The target is an HTH domain-containing protein from Bacillales, possibly just one domain of it. Its site is a largely helical surface with adjoining loops, mixing hydrophobic and charged side chains.

Target sequence: MSKNIYNEFQIKELEKNPNVLSASERSISYSPEFKLKAVTDYKNGKAPSQIFIEQGFDLDMIGKKQPQRCLKRWRDFIRKVWRGRFSYGT

The starting binder is a nanobody: QVQLQESGGGLVQAGGSLRLSCAASGRTSSIFLVGWFRQAPGKEREFVATIVVRSGGAYYTDSVKGRFTISRDNAKNTVYLQMNSLKPDDTAVYYCAAVLWDKRTRTIVRGSPYWGQGTQVTVSS

A model of the two together, with the target as the first chain:
Amino acid sequence: MSKNIYNEFQIKELEKNPNVLSASERSISYSPEFKLKAVTDYKNGKAPSQIFIEQGFDLDMIGKKQPQRCLKRWRDFIRKVWRGRFSYGT
Amino acid sequence: QVQLQESGGGLVQAGGSLRLSCAASGRTSSIFLVGWFRQAPGKEREFVATIVVRSGGAYYTDSVKGRFTISRDNAKNTVYLQMNSLKPDDTAVYYCAAVLWDKRTRTIVRGSPYWGQGTQVTVSS
């Protein structure tokens, strides 16, 4: 869950990003493909903020700490996908 | 909903190379993630490498980094594992697996991951 509250304009802009499945006032649901790429890039040494900027996210809009929170939450995502414990969304 | 067939295994001396293939048939357009796993006798199946189909992003377990490369040939619906600098500890049955994503329902396709039957790799000292 994002720490930001997103207005209707921000939700529409977020949903234009191909890495976003959907957005709401309080959350952004990212595609599994983006989550996998992000975790892979992170484990190979790329900073969370750089990962998101390169994929077209405006950090002022989503929250400057959002990338770090996502990568912390996603650190086991690859393992979870292969174990069939895959969770959709954030 | 997909069938996977591994090939390319065999006996090789330490320091040698092998290239494994994983050919996919069936609902191949929905494959979003492919991985290689291995299982040595008496051990649990362990993760080796994975590739994100659309982006080509790859991730490897630490023990194979720099030695193994996962790649995909989209035209052939085949994923490869190039294994270089093989060690006796790499001896195992190697399995490929695929996870399918249904964009319409935004869900993992039921039955994922789909597994192949495995191919034996034996590395002699």

Numbering runs sequentially along each chain, without an antibody scheme. At the start, binder residues from all three CDR loops and the framework surround target Trp82, while Phe32, Leu33 and Val52 of the binder meet target Leu36. All structures and binding effects here are computed predictions, not measurements. Each design is compared with the parent, the best design so far, and its substitutions carry forward only if it ranks higher.

What happens with asparagine in place of both Thr50 and Ser55 in CDR2? The design ranks higher and becomes the parent. Asn50 lies against target Trp82 as threonine did, and its amide adds a hydrogen bond to that residue. Ser55 had no stable partner, whereas Asn55 hydrogen-bonds to the backbone of target Glu33 and touches target Lys37. Either substitution could supply the gain.

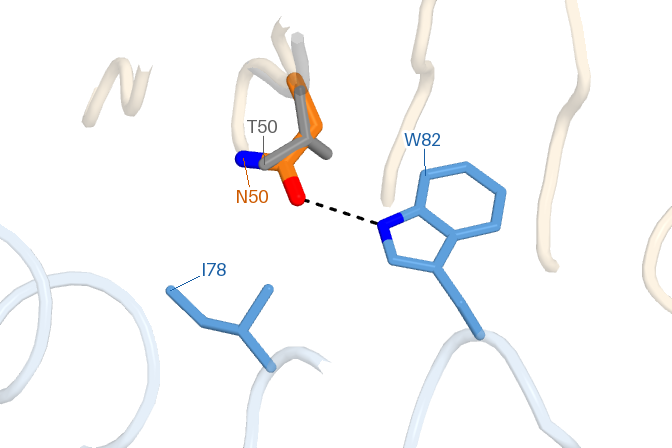
Asparagine in place of Thr50 near target Ile78 and Trp82, with the old side chain gray, the new one orange and target residues blue. Throughout, dashed lines are the polar contacts of just the one model drawn; only those that persist from model to model count as bonds in the text.

How does aspartate in place of the new Asn55 fare? Predicted affinity is higher, and the parent now carries Asn50 and Asp55. The bond to target Glu33 gives way to a salt bridge with target Lys37, which plausibly outweighs repulsion from nearby target Asp41. Binder Arg54 also gains hydrogen bonds to target Asn19 and Gln55, and the binder's Ala58 backbone gains one to target Asn44, although some packing elsewhere is lost.

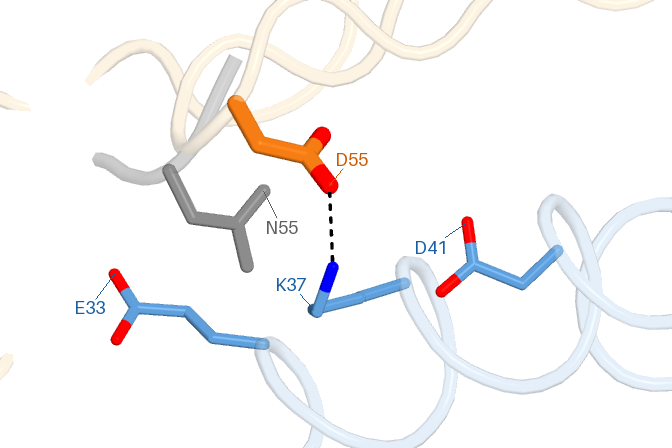
Aspartate in place of Asn55, with target Glu33, Lys37 and Asp41.

What does tyrosine in place of Trp101 in CDR3 do? The design ranks about level with the parent, which stays. The smaller ring keeps contact with target Pro32 and exchanges target Tyr88 for Glu33, apparently an even trade.

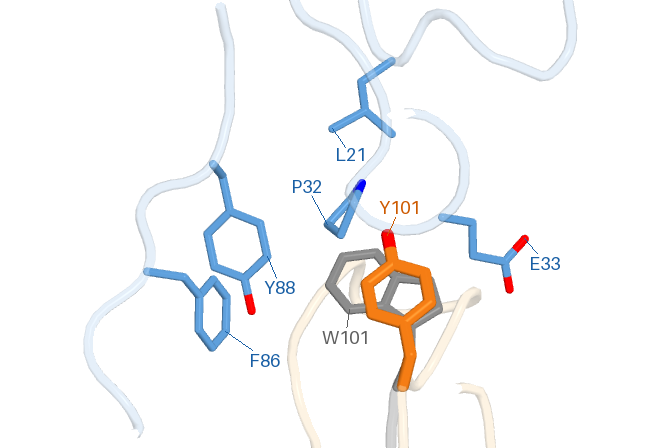
Tyrosine in place of Trp101, near target Pro32, Glu33 and Tyr88.

And tyrosine in place of Trp101 together with leucine in place of Ile108, also in CDR3? Predicted affinity is essentially unchanged, so neither is kept. Tyr101 makes the same trade as before. Leu108 rests on target Phe86, as isoleucine did, and adds a backbone hydrogen bond to target Tyr88 without evident benefit.

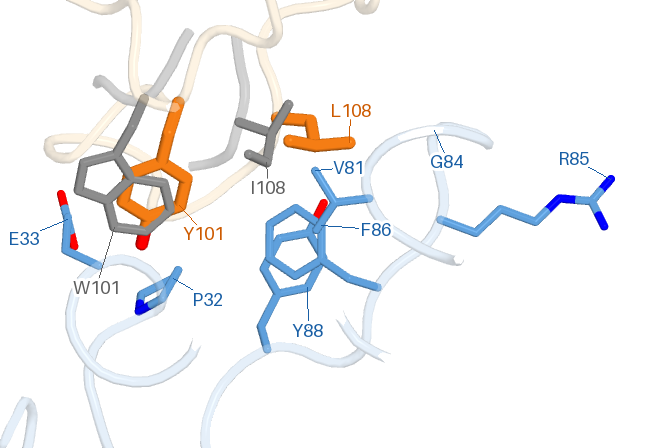
Tyrosine in place of Trp101 and leucine in place of Ile108, near target Pro32, Glu33, Phe86 and Tyr88.

What follows from lysine in place of Gly57 in CDR2 and phenylalanine in place of Pro113 in CDR3? This design scores far below the parent. There, Gly57 grazes target Thr40 and Pro113 sits against target Trp82. The new design cannot be placed reliably on the target, so its contacts are unknown. Both replacements are bulkier, making crowding a possible cause.

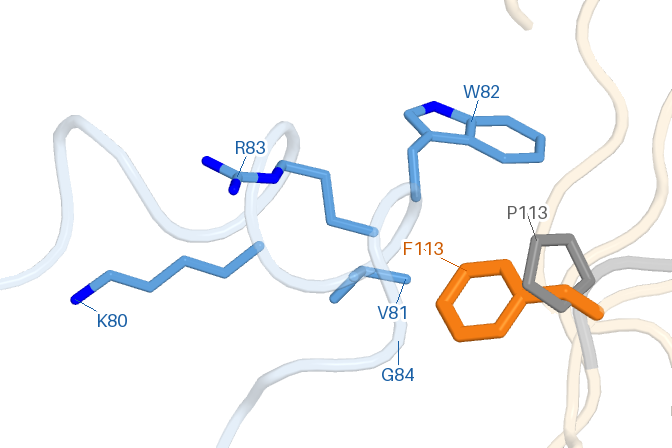
Phenylalanine in place of Pro113, laid onto the parent's pose beside target Val81, Trp82 and Arg83.

What about asparagine in place of Lys103 and methionine in place of Pro113, both in CDR3? The modelled interaction gets much weaker. Lys103 formed a salt bridge with target Glu33, while neutral Asn103 finds no lasting partner. Binder Arg54 turns to that glutamate and abandons target Asn19 and Gln55. Met113 still touches target Trp82 but lacks proline's backbone restraint. The rearranged polar contacts, a looser loop, or both may be responsible.

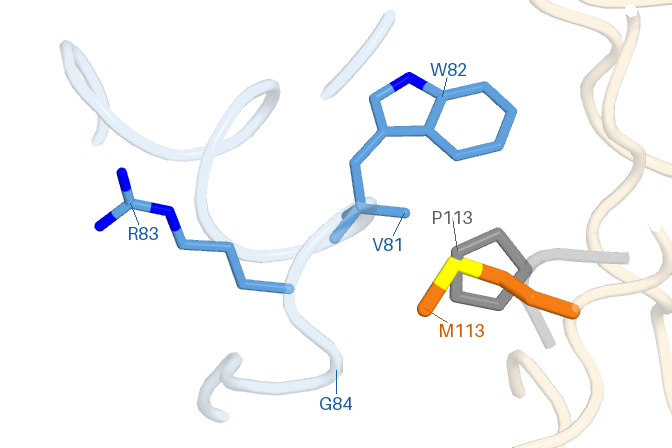
Methionine in place of Pro113, with target Val81, Trp82, Arg83 and Gly84.

How does CDR3 respond to aspartate in place of Ala98 and methionine in place of Arg106? The design is inferior by the score. Ala98 brushed target Trp82, while Asp98 makes no steady contact and may put a charge where it is poorly solvated. Met106 retains arginine's packing against target Leu21, but cannot donate its hydrogen bond to that residue's backbone. The two effects cannot be separated.

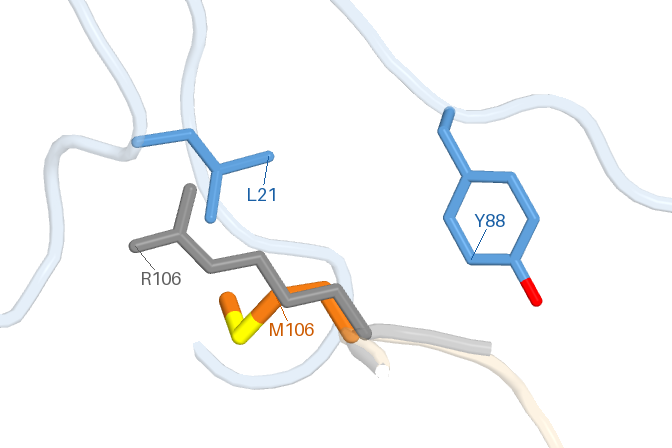
Methionine in place of Arg106, beside target Leu21 and Tyr88.

What does leucine in place of Ile108 do alone? It scores about the same as the parent, and Ile108 stays. Both isomers lie against target Phe86, suggesting that either hydrophobic shape serves in this setting.

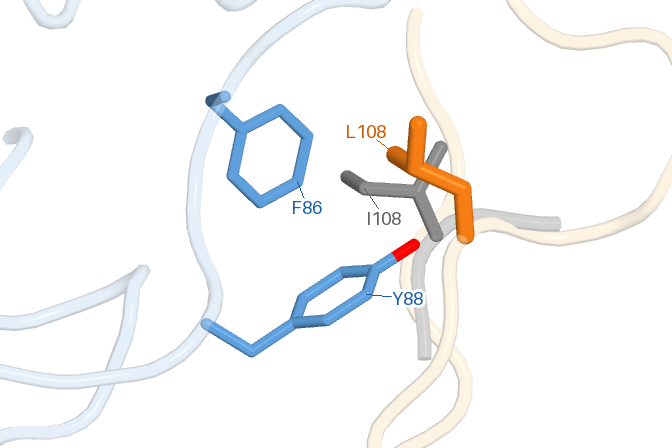
Leucine in place of Ile108, beside target Phe86 and Tyr88.

Where does glutamine in place of Tyr59 in CDR2 leave the design? It ranks far lower. The tyrosine leaned on target Lys43, whereas glutamine only skims target Thr40, Lys43 and Ile78. Hydrogen bonds from binder Arg54 to target Gln55 and from binder Ala58 to target Asn44 also disappear. A broad ring against lysine's long carbon chain probably helps hold CDR2 in position.

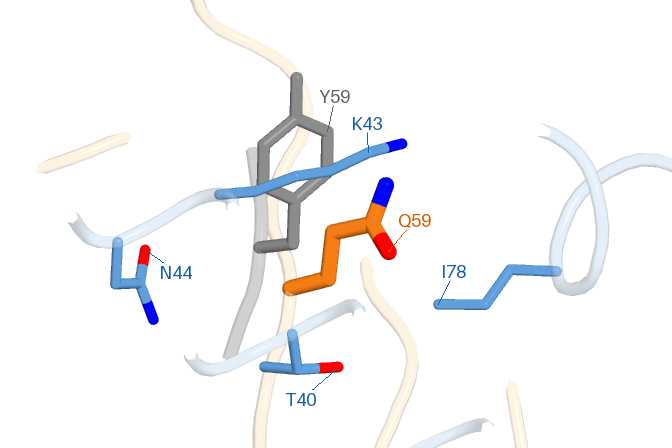
Glutamine in place of Tyr59, with target Thr40, Lys43, Asn44 and Ile78.

What is the effect of glutamine in place of Leu33 in CDR1? Predicted affinity is lower. Like leucine, glutamine reaches target Leu36 and Trp82, but binder Asn50 loses both its packing and its hydrogen bond with that tryptophan. A polar amide seems to unsettle this hydrophobic cluster, despite new contacts elsewhere.

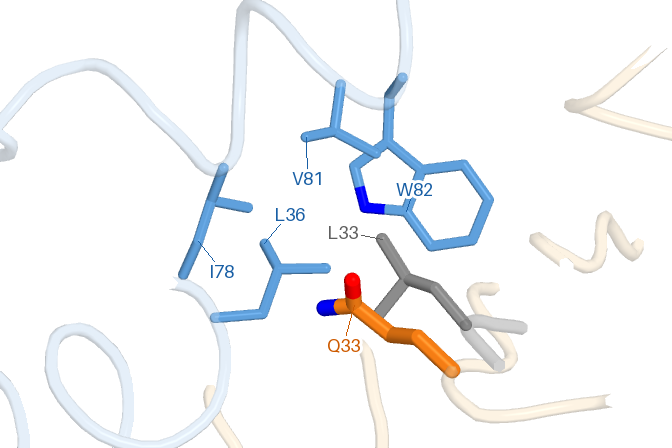
Glutamine in place of Leu33, among target Leu36, Ile78, Val81 and Trp82.

How do lysine in place of Arg54 in CDR2 and asparagine in place of Arg106 in CDR3 compare with the parent? The design scores below it. Lys54 forms a salt bridge with target Glu33 instead of arginine's hydrogen bonds to target Asn19 and Gln55. Asn106 touches target Leu21 but no longer bonds to its backbone. Either loss could matter.

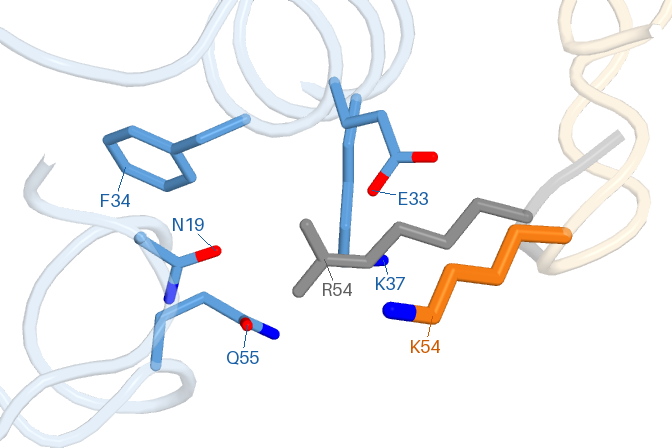
Lysine in place of Arg54, near target Asn19, Glu33 and Gln55.

What comes of tyrosine in place of Trp101 combined with isoleucine in place of Arg106? The design is superior by the score, and both substitutions join the parent. Ile106 gives up the hydrogen bond to the target Leu21 backbone but nestles against target Leu21, Pro32 and Tyr88. Tyr101 meets target Pro32, Glu33 and Phe86. Binder Phe32 and Ile108 both gain contact with target Val81, and the latter also with target Gly84.

Since Tyr101 alone made little difference, the gain appears to require Ile106, perhaps in cooperation with the tyrosine. Its branched hydrocarbon suits this nonpolar patch and covers target Tyr88, which Trp101 used to touch.

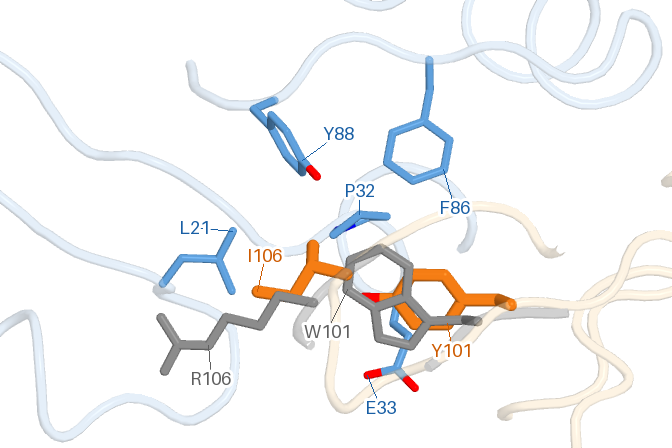
Isoleucine in place of Arg106 and tyrosine in place of Trp101, with target Leu21, Pro32, Glu33, Phe86 and Tyr88.

What happens with serine in place of Val52 in CDR2 and tryptophan in place of Val99 in CDR3? Predicted affinity is far lower. In the parent, Val52 contacts target Leu36 and Thr40, and Val99 contacts target Val81 and Trp82. No dependable bound arrangement emerges for this design. Serine may remove useful hydrophobic surface and tryptophan may not fit, but both explanations are conjecture.

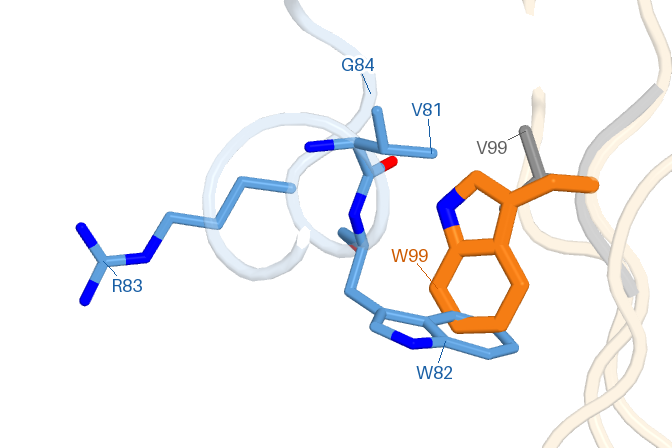
Tryptophan in place of Val99, laid onto the parent's pose near target Val81 and Trp82.

How does histidine in place of Arg54 fare? The modelled interaction gets far weaker. Histidine only brushes target Glu33, and the hydrogen bonds to target Asn19 and Gln55 are gone. Binder Phe32 also loses target Pro32 and Val81, while binder Tyr101 loses target Phe86. This single substitution suggests that arginine's reach and hydrogen-bonding guanidinium group help seat the wider interface.

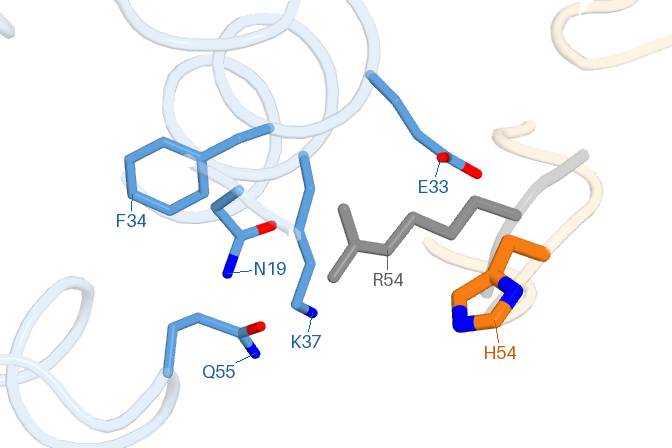
Histidine in place of Arg54, near target Asn19, Glu33 and Gln55.

What about lysine in place of Arg54 with proline in place of Val99? The design ranks far below the parent. Lys54 keeps the positive charge but misses target Asn19 and Gln55, scarcely meeting target Glu33. Pro99 preserves valine's contacts with target Val81 and Trp82, yet binder Phe32 and Ile106 both leave target Pro32. Charge alone again seems insufficient at position 54, although proline may also distort CDR3.

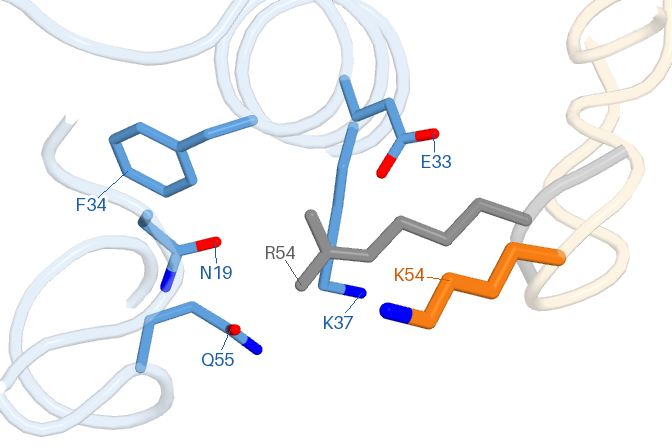
Lysine in place of Arg54, with target Asn19, Glu33, Lys37 and Gln55.

What results from serine in place of Asn50 in CDR2 and isoleucine in place of Thr107 in CDR3? The design is far inferior by the score. The shorter Ser50 loses the hydrogen bond to target Trp82 and hardly reaches it. Thr107 grazed target Phe86, while Ile107 has no consistent contact. The binder shifts, pulling its Phe32 off target Leu36 and Val81. A loosened hold on the tryptophan is a plausible cause, though Ile107 may contribute.

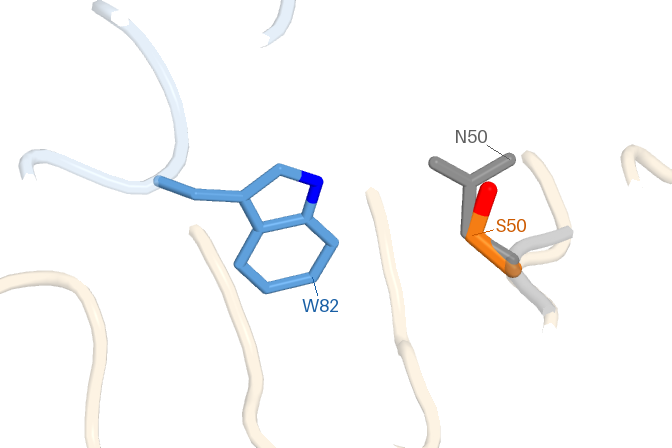
Serine in place of Asn50 beside target Trp82, with the parent laid onto the new pose.

What does leucine in place of Tyr101 do? It scores far below the parent. Leucine keeps target Pro32 but loses target Glu33 and Phe86, and binder Ile108 parts from target Arg85. Because tryptophan and tyrosine ranked alike earlier, this position appears to need an aromatic ring's breadth as well as hydrophobicity.

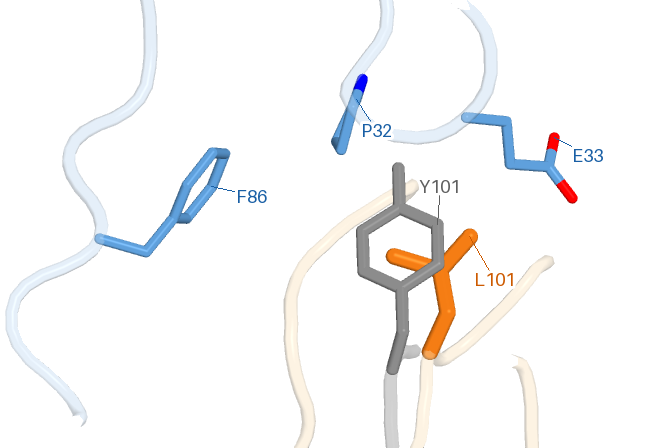
Leucine in place of Tyr101, with target Pro32, Glu33 and Phe86.

The best design overall has asparagine in place of Thr50, aspartate in place of Ser55, tyrosine in place of Trp101 and isoleucine in place of Arg106. It ranks far higher than the start, and its interface is predicted with confidence.

Final sequence: QVQLQESGGGLVQAGGSLRLSCAASGRTSSIFLVGWFRQAPGKEREFVANIVVRDGGAYYTDSVKGRFTISRDNAKNTVYLQMNSLKPDDTAVYYCAAVLYDKRTITIVRGSPYWGQGTQVTVSS

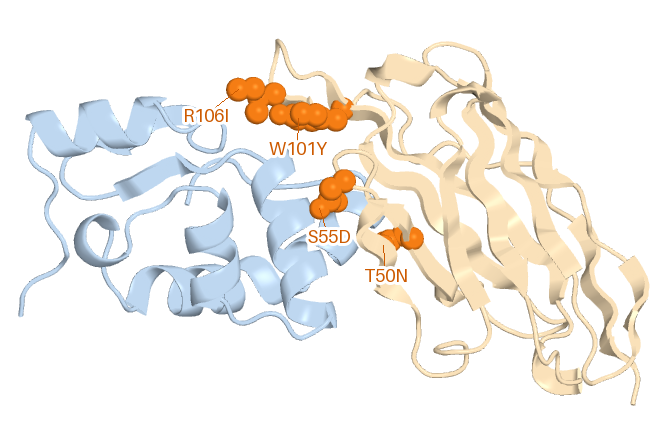
The whole final complex, with the target pale blue, the binder pale orange and side chains that differ from the start as orange spheres.

The predictions favor a binder that encloses target Trp82 with the nonpolar Leu33, Phe37, Ala97, Val99 and Pro113, while Asn50 supplies a hydrogen bond. In CDR2 they favor arginine at 54 to reach target Asn19 and Gln55, aspartate at 55 to pair with target Lys37, and tyrosine at 59 against target Lys43. In CDR3 they favor an aromatic ring at 101, isoleucine at 106 and a branched hydrophobic residue at 108, together covering target Leu21, Pro32, Phe86 and Tyr88. The best design also keeps binder Phe32 and Val52 against target Leu36, and binder Lys103 paired with target Glu33.

The predictions most clearly disfavor glutamine at binder position 33 or 59, histidine at 54 and leucine at 101. Lysine at 54, serine at 50 and bulkier residues at 99 or 113 also look best avoided, although that evidence comes only from paired substitutions.